The starting design is an 80-residue minibinder that sits against its target, a DsbA family protein from Enterobacterales, along its third and fourth helices.

Target sequence: MEKIKMMKWPDIMHLLTDIRSILMLMCMFWVMPGQAREYVADKDYFELPDTVTGVPDVLSYFSFNCPHCYYFEMKSNINNFIVASLPNGTTFERYHASRIGASGRDLTRAWAVAVFLHKQTEMTPILFRAMQQSHSVQSETDLQKLFIDQGISVDKIKTLWNSTEITASVNRQDRLAEQLGLRFVPAFFVRGKYLVNNMALDISTDESFEKDYAGVIQYLLNKKPAVAGNASGAHP

Starting sequence: SKLYNIMKEILEIFNGLEDLDEKYAIMQEAKKQAKKAGNKQLERLMQLALDFWNEGDIEFGQAAFAHYIEEFQFYEDLAQ

A model of the two together, with the target as the first chain:
């Protein structure tokens, strides 16, 4: 009788201890941040030779002539996912690369106009289709017509197209591309210092790729400069 | 790398071809080589180029194919 009662009490205490351990493990999983995988220099991203100042925290370059950029924008949710994942207060801009394909600088001007008019949502798919599906752009006039077809008056487009504001935007986009050493698109630059390696990220699915892309950008936004003692210890 | 040199040769052959059936076969060979090398990223990009071609945009599929190989080579060069 007493042996059974005493076994009951130690068994209850052991059971309560087991439940606490399970609950603490479950809490560790629930509190565990959604950590990105470990990102490796010269594999997942590259450090630029010099830090470029006066750039947004995250700066993407694309081209309306770029097939991979078409995929990012037209066939996936990657660009939208990356932008939505940025921490509050992170500055972000999207610039056009003038040196990629036909009419490249004219397309940078069309992009600058779309940004000035706040028509990026409407004009992005129109410009991508015009360049990569219908091949309907042979001149600057053809680009201007795409805006006129969206309800922008002829007089407004003609005045805006060569305005000081638009020309300054084109020159800034081209100048920063050169300073960043831009050679391929799509490109994401972080803090004017890092370039993401598109070819190293997890492309198993569109979802895995957009999460990995957002993860490496978050890592690079928070990356501390190398400490002299730490750099010493890292080199053989 | 082996894959880098294979893709360089494939792209050189591709750019020298005019026959569309031969171009498509070379694009399929590029995917096969990426798969054999275990490069899942490049294998998927080769399939995307083939998908564009198969959906009826043969010119865009060819442009995508060349772009993806050059993108692979660019990042391999940076990693060296």
């Amino acid at each position: 009788m007493e042996k059974i009662k005493m076994m009951k009490w130690p068994d209850i205490m052991h059971l309560l201890t087991d439940i606490r351990s399970i609950l603490m493990l479950m809490c560790m999983f629930w509190v565990m941040p959604g950590q990105a995988r470990e990102y490796v220099a010269d594999k997942d991203y590259f450090e630029l030779p010099d830090t470029v100042t006066g750039v947004p925290d995250v700066l993407s370059y694309f081209s309306f002539n770029c097939p991979h950029c078409y995929y990012f924008e037209m066939k996936s949710n990657i660009n939208n996912f990356i932008v939505a994942s940025l921490p509050n207060g992170t500055t972000f801009e999207r610039y056009h690369a003038s040196r990629i394909g036909a009419s490249g600088r004219d397309l940078t001007r069309a992009w600058a106009v779309a940004v000035f008019l706040h028509k990026q949502t409407e004009m992005t798919p129109i410009l991508f289709r015009a360049m990569q599906q219908s091949h309907s752009v042979q001149s600057e006039t053809d680009l201007q017509k795409l805006f006129i077809d969206q309800g922008i008056s002829v007089d407004k487009i003609k005045t805006l197209w060569n305005s000081t504001e638009i020309t300054a935007s084109v020159n800034r986009q081209d100048r920063l591309a050169e300073q960043l050493g831009l050679r391929f698109v799509p490109a994401f630059f972080v803090r004017g210092k890092y370039l993401v390696n598109n070819m190293a990220l997890d492309i198993s699915t569109d979802e895995s790729f957009e999460k990995d892309y957002a993860g490496v950008i978050q890592y690079l936004l928070n990356k501390k400069p190398a400490v002299a003692g730490n750099a010493s210890g890292a080199h053989p | 790398s082996k894959l880098y040199n294979i893709m360089k040769e494939i792209l050189e052959i591709f750019n020298g071809l005019e026959d569309l059936d031969e171009k498509y076969a070379i694009m399929q060979e590029a995917k096969k080589q990426a798969k054999k090398a275990g490069n899942k990223q490049l294998e998927r990009l080769m399939q995307l180029a083939l998908d564009f071609w198969n959906e009826g945009d043969i010119e865009f599929g060819q442009a995508a194919f060349a772009h993806y190989i050059e993108e692979f080579q660019f990042y391999e060069d940076l990693a060296q």

Binder helix 4 runs past the target's C66, P67 and H68, across the loop bearing F184, and on to F46. Helix 3 lies beside it, facing the target's Y71, K75, M199 and I203. All structures and binding outcomes here are computational predictions, and none has been measured. Each design makes one edit to the baseline, meaning the best binder so far.

The first design carries E59R in helix 4, where the glutamate only grazes the target's H135. Relative to the baseline, E59R makes the predicted interaction stronger. The arginine lies against H135 and hydrogen bonds to it, probably because its longer side chain spans a gap that glutamate does not. The edit joins the baseline.

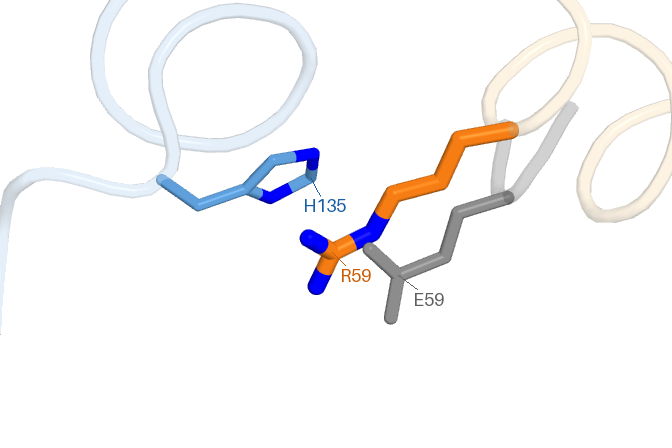
E59R beside target H135, with the old side chain in gray, the new one in orange and the target's residue in blue. The close-ups each come from a single predicted structure, whose polar contacts are dashed; the description keeps to bonds found in a majority of the models.

A79P changes the end of helix 4, where the alanine rests on the target's F46. Carrying this edit, the modelled complex appears far less stable than the baseline. Proline hardly reaches F46. It also lacks the backbone NH that helical hydrogen bonding needs, so it may distort the last turn. The baseline keeps A79.

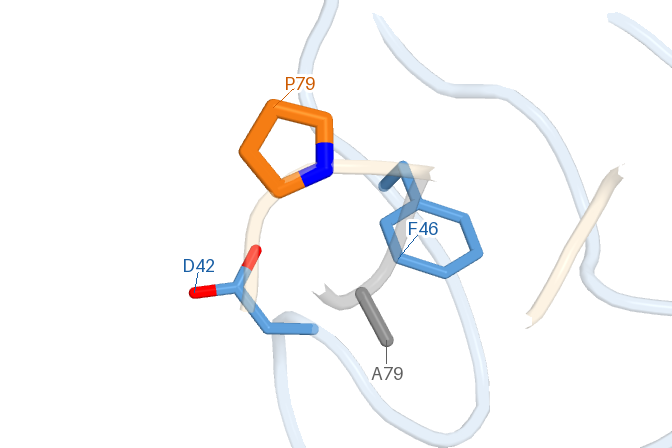
A79P, shown with target residues D42 and F46.

R59Q replaces the arginine that hydrogen bonds to the target's H135. The computed outcome is a destabilized complex. Glutamine, like the original glutamate, makes only glancing contact with H135. This suggests that the earlier gain comes from arginine's reach or positive charge, and that simply removing an acid is not enough. R59 stays.

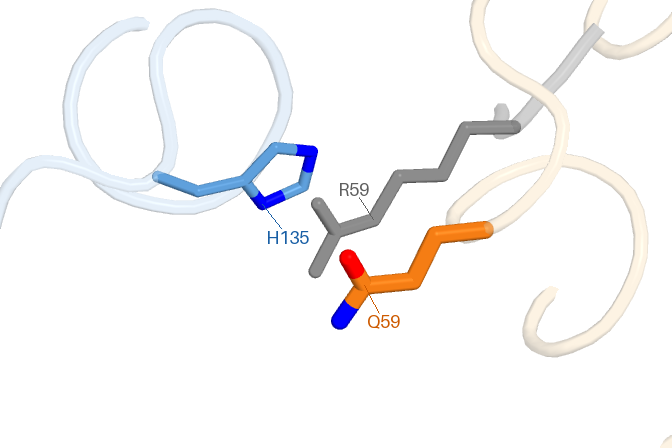
R59Q next to the target's H135.

E71P alters the middle of helix 4, where the glutamate hydrogen bonds to the target's H68 and N198 and fits against H68, F184 and M199. When it is introduced, the predicted complex is much weaker. Proline retains only the F184 contact. Elsewhere, binder L42, H67 and F74 lose touch with target M199, F184 and L195 respectively, although binder E55 gains a salt bridge to target K75. Lost hydrogen bonds and a disturbed helix probably both contribute, and this design cannot separate them. E71 is retained.

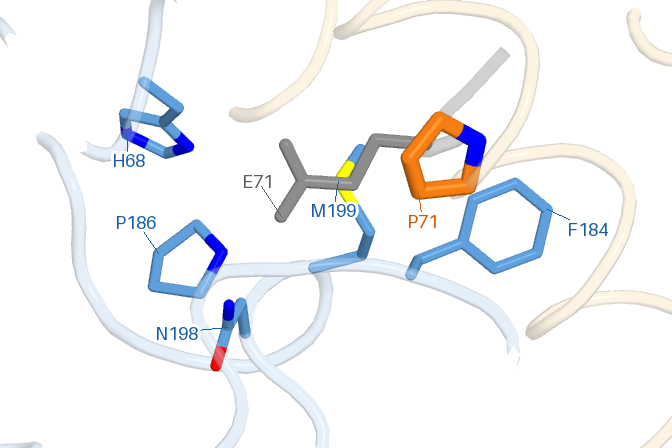
E71P among target residues H68, F184, P186, N198 and M199.

F74E puts an acid in place of a helix 4 ring that nestles against the target's R183, F184 and L195. Following this edit, the binder is expected to bind far less tightly. The glutamate forms a salt bridge with R183 and still meets F184, but L195 is left behind, while binder L78 picks up contact with R183. The charge pair is apparently a poor trade for covering nonpolar surface, and F74 remains.

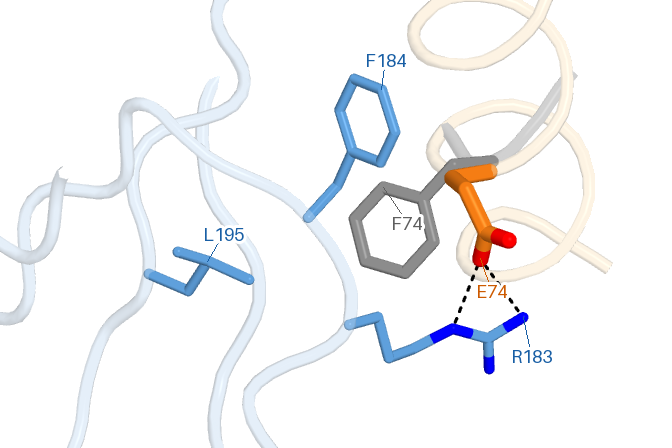
F74E with the target's R183, F184 and L195.

Q41A shortens a helix 3 residue that touches the target's M199 and I203 and hydrogen bonds to the backbone of L201. Compared with the baseline, it strengthens the modelled interaction. Alanine keeps only the M199 contact, so the contacts do not explain the gain. Its strong preference for helices, or its smaller bulk beside this target loop, may help. The baseline now carries Q41A/E59R.

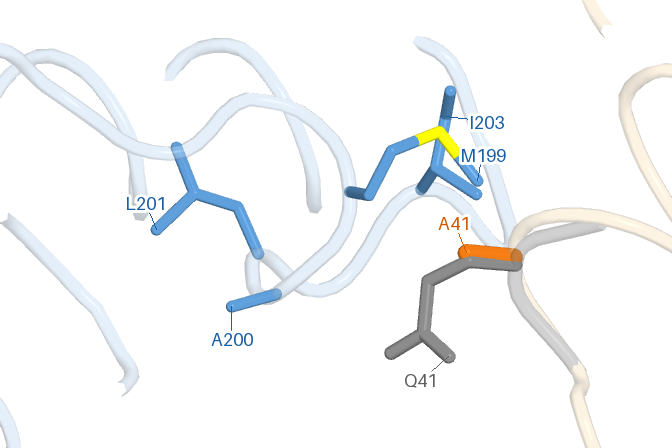
Q41A near target residues M199, A200, L201 and I203.

F72Y adds a hydroxyl to a helix 4 ring that leans on the target's M199. With this edit, the predicted complex appears about as stable as the baseline. Tyrosine still meets M199, while binder F52 loses contact with target K75. The shared aromatic ring seems to do the work, with little added by the hydroxyl. The edit is not carried forward.

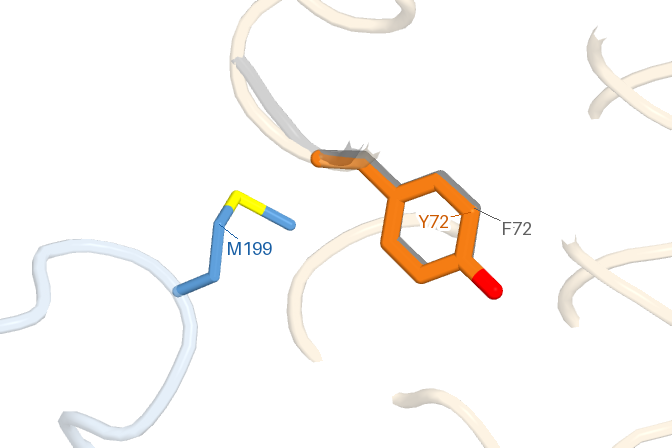
F72Y alongside the target's M199.

F72I exchanges the same ring on target M199 for a branched aliphatic side chain. The predicted result is a greatly destabilized complex. Isoleucine itself reaches M199, but binder A41 and L42 no longer do, and binder L45 loses a contact it had with target H68. Since tyrosine is tolerated, an aromatic ring here may hold helix 3 in position in a way that isoleucine cannot. The baseline keeps F72.

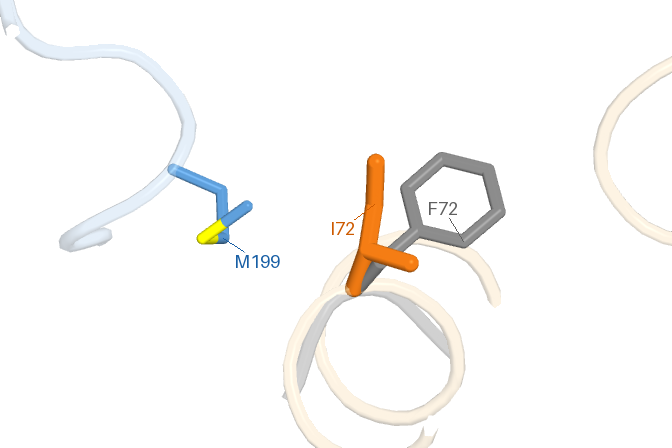
F72I, shown with target residue M199.

A64D places a charge on helix 4 where the alanine just brushes the target's P67. Once it is introduced, the computed complex is much weaker. Aspartate engages P67 no more than alanine does, and binder Y75 loses the hydrogen bond it makes in the baseline to the backbone of target V196. A likely cost is a partly buried carboxylate without a partner, compounded by aspartate's poor fit to helices. A64 stays.

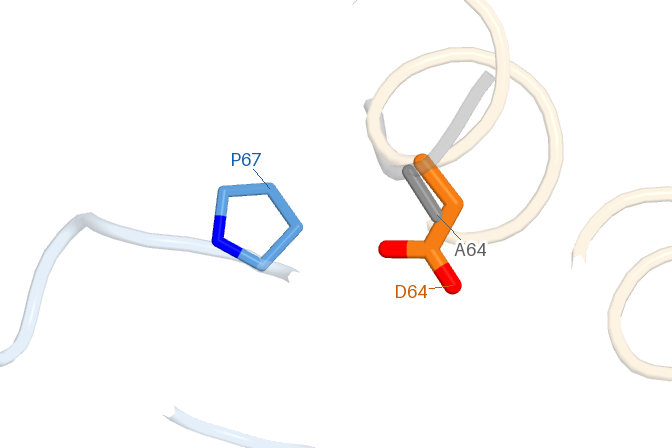
A64D beside the target's P67.

L78S swaps a leucine near the end of helix 4, in contact with the target's F46, for a small polar residue. After this edit, the binder is predicted to hold the target far less tightly. Serine still touches F46, but the hydrogen bond from binder Y75 to target V196 is again lost. Leucine's nonpolar bulk probably covers the F46 ring better and steadies this end of the helix. L78 is retained.

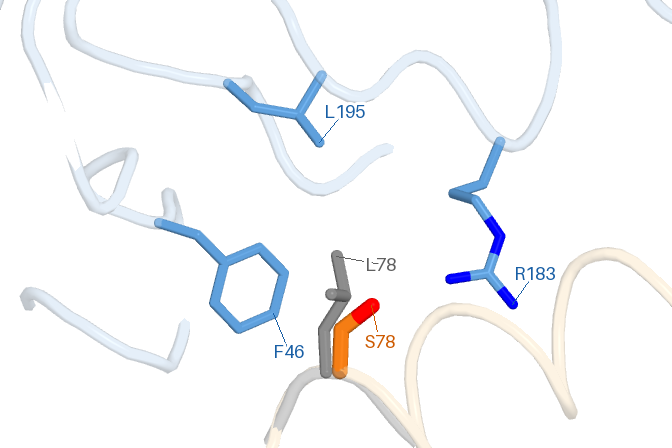
L78S with target residues F46, R183 and L195.

A79L enlarges the neighbouring alanine, which also sits on the target's F46. Relative to the baseline, the predicted interaction is neither appreciably stronger nor weaker. Leucine keeps the F46 contact, and binder F52 parts from target K75. There seems to be room for a larger residue, which suggests that proline's trouble here lies in the backbone. The baseline is unchanged.

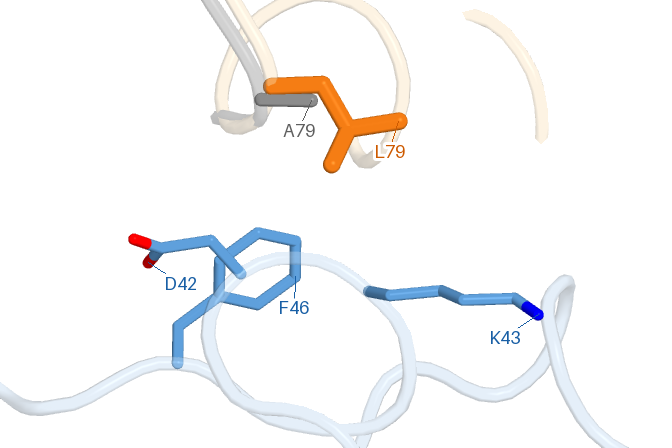
A79L near the target's D42, K43 and F46.

R44W brings a large ring to helix 3, where the arginine lies along the target's I203. Carrying it, the modelled complex appears less stable than the baseline. Tryptophan touches both I203 and Y71 of the target, and contacts shift widely. Binder F52 moves from target Y71 to Y70, binder E55 forms a salt bridge with target K75, and binder A64 settles onto target P67. Meanwhile binder L45 leaves I203, and binder H67 loses its hydrogen bond to the backbone of target V185. The bulky ring may be nudging the binder out of its seat. R44 remains.

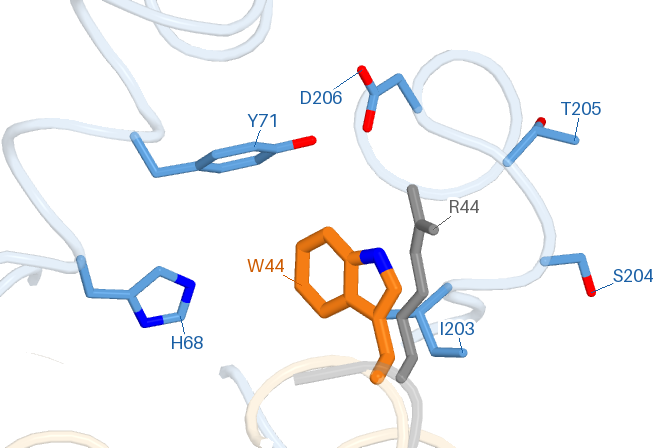
R44W among target residues H68, Y71, I203, S204, T205 and D206.

F52D substitutes an acid for a helix 3 ring that contacts the target's Y71 and K75. The computed outcome is a more stable complex. Aspartate gives up Y71 and forms a salt bridge with K75, so a complementary charge seems to suit this lysine better than a nonpolar ring does. The baseline becomes Q41A/F52D/E59R.

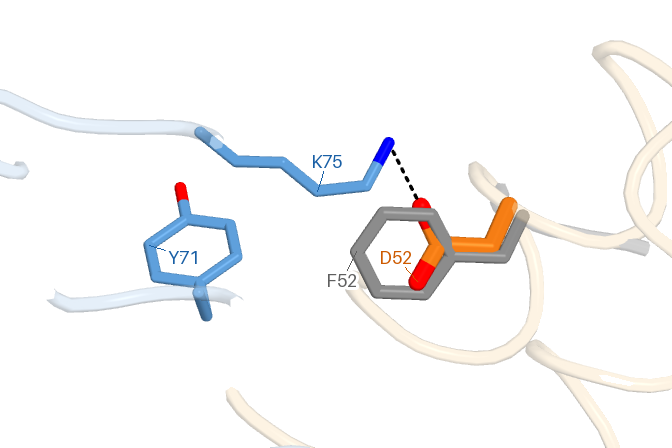
F52D with the target's Y71 and K75.

R44E reverses a charge on helix 3. In the current baseline, the arginine lies against the target's I203 and S204, hydrogen bonds to the I203 backbone and forms a salt bridge with D206. When R44E is introduced, the predicted complex is weaker. Glutamate keeps only the packing against I203, and binder D57 loses a hydrogen bond to target Q133. An acid cannot donate arginine's hydrogen bond and is probably repelled by D206. The baseline keeps R44.

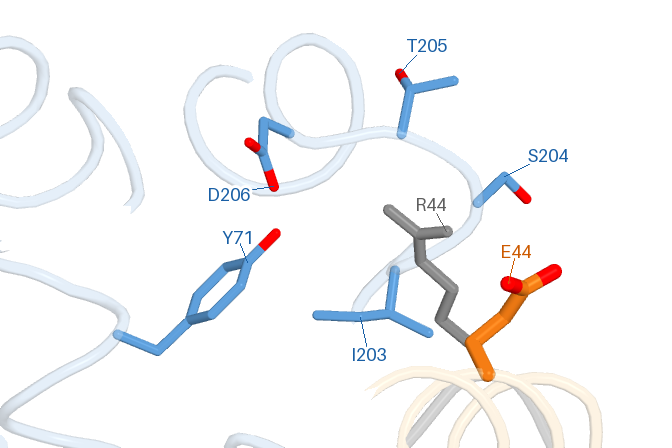
R44E beside target residues Y71, I203, S204, T205 and D206.

E70I makes a helix 4 position nonpolar where the glutamate rests against the target's F184. Following this edit, the binder is expected to bind about as tightly as the baseline. Isoleucine meets F184 too and finds no new partner. The contact may need only a few side-chain carbons, which either residue supplies. E70 stays.

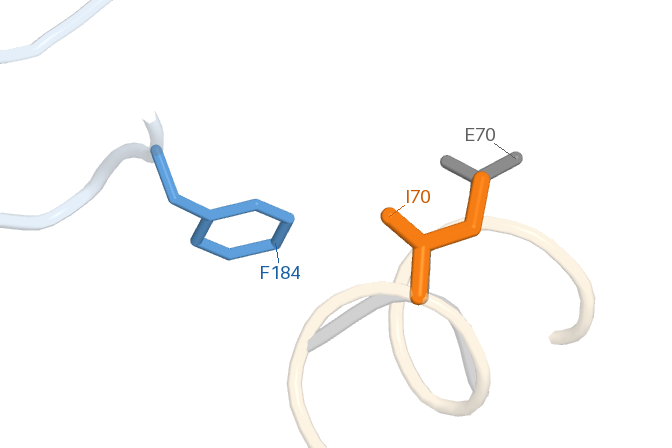
E70I next to the target's F184.

H67Y enlarges a helix 4 ring that fits against the target's C66, P67, H68 and F184 and hydrogen bonds to the backbone of V185. Relative to the baseline, it leaves the predicted interaction essentially unchanged. Tyrosine preserves all these contacts and also lies against V185. The site apparently accepts either ring, each having a polar group for the backbone. The edit is not carried forward.

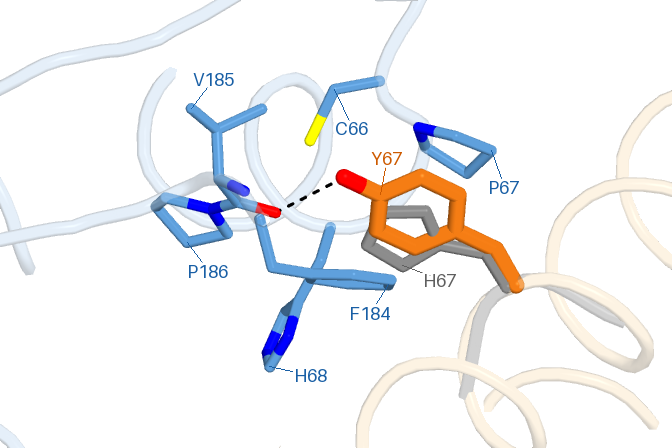
H67Y among target residues C66, P67, H68, F184, V185 and P186.

The best design overall is Q41A/F52D/E59R. It is predicted to bind far better than the starting design, and its interface is modelled with confidence.

Final sequence: SKLYNIMKEILEIFNGLEDLDEKYAIMQEAKKQAKKAGNKALERLMQLALDDWNEGDIRFGQAAFAHYIEEFQFYEDLAQ

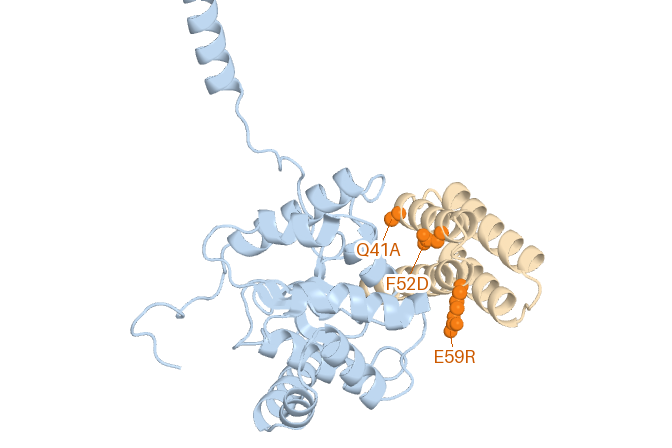
The whole final complex, with the target in pale blue, the binder in pale orange and the side chains of Q41A/F52D/E59R as orange spheres.

The predictions favor a binder whose helix 4 carries the core of the interface. That means E71 hydrogen bonding to the target's H68 and N198, an aromatic ring at 72 against target M199, and large nonpolar side chains at 74 and 78 over target F184, L195 and F46. Histidine or tyrosine at binder position 67 can bond to the target's V185 backbone. Binder F60 and Y75 also make broad contact, though neither is tested by an edit. Binder positions 70 and 79 accept isoleucine and leucine respectively, with no evident gain.

Around that core, the predictions favor charged side chains matched to particular target residues: arginine at 44 for D206 and the I203 backbone, aspartate at 52 for K75, and arginine at 59 for H135. They also prefer alanine to glutamine at binder position 41. They disfavor proline in helix 4, acids at 44, 64 and 74, tryptophan at 44, isoleucine at 72 and serine at 78. A new salt bridge is best judged by what it replaces: trading phenylalanine for an acid improves predicted binding beside the target's K75, but greatly weakens it over the nonpolar patch at F184 and L195.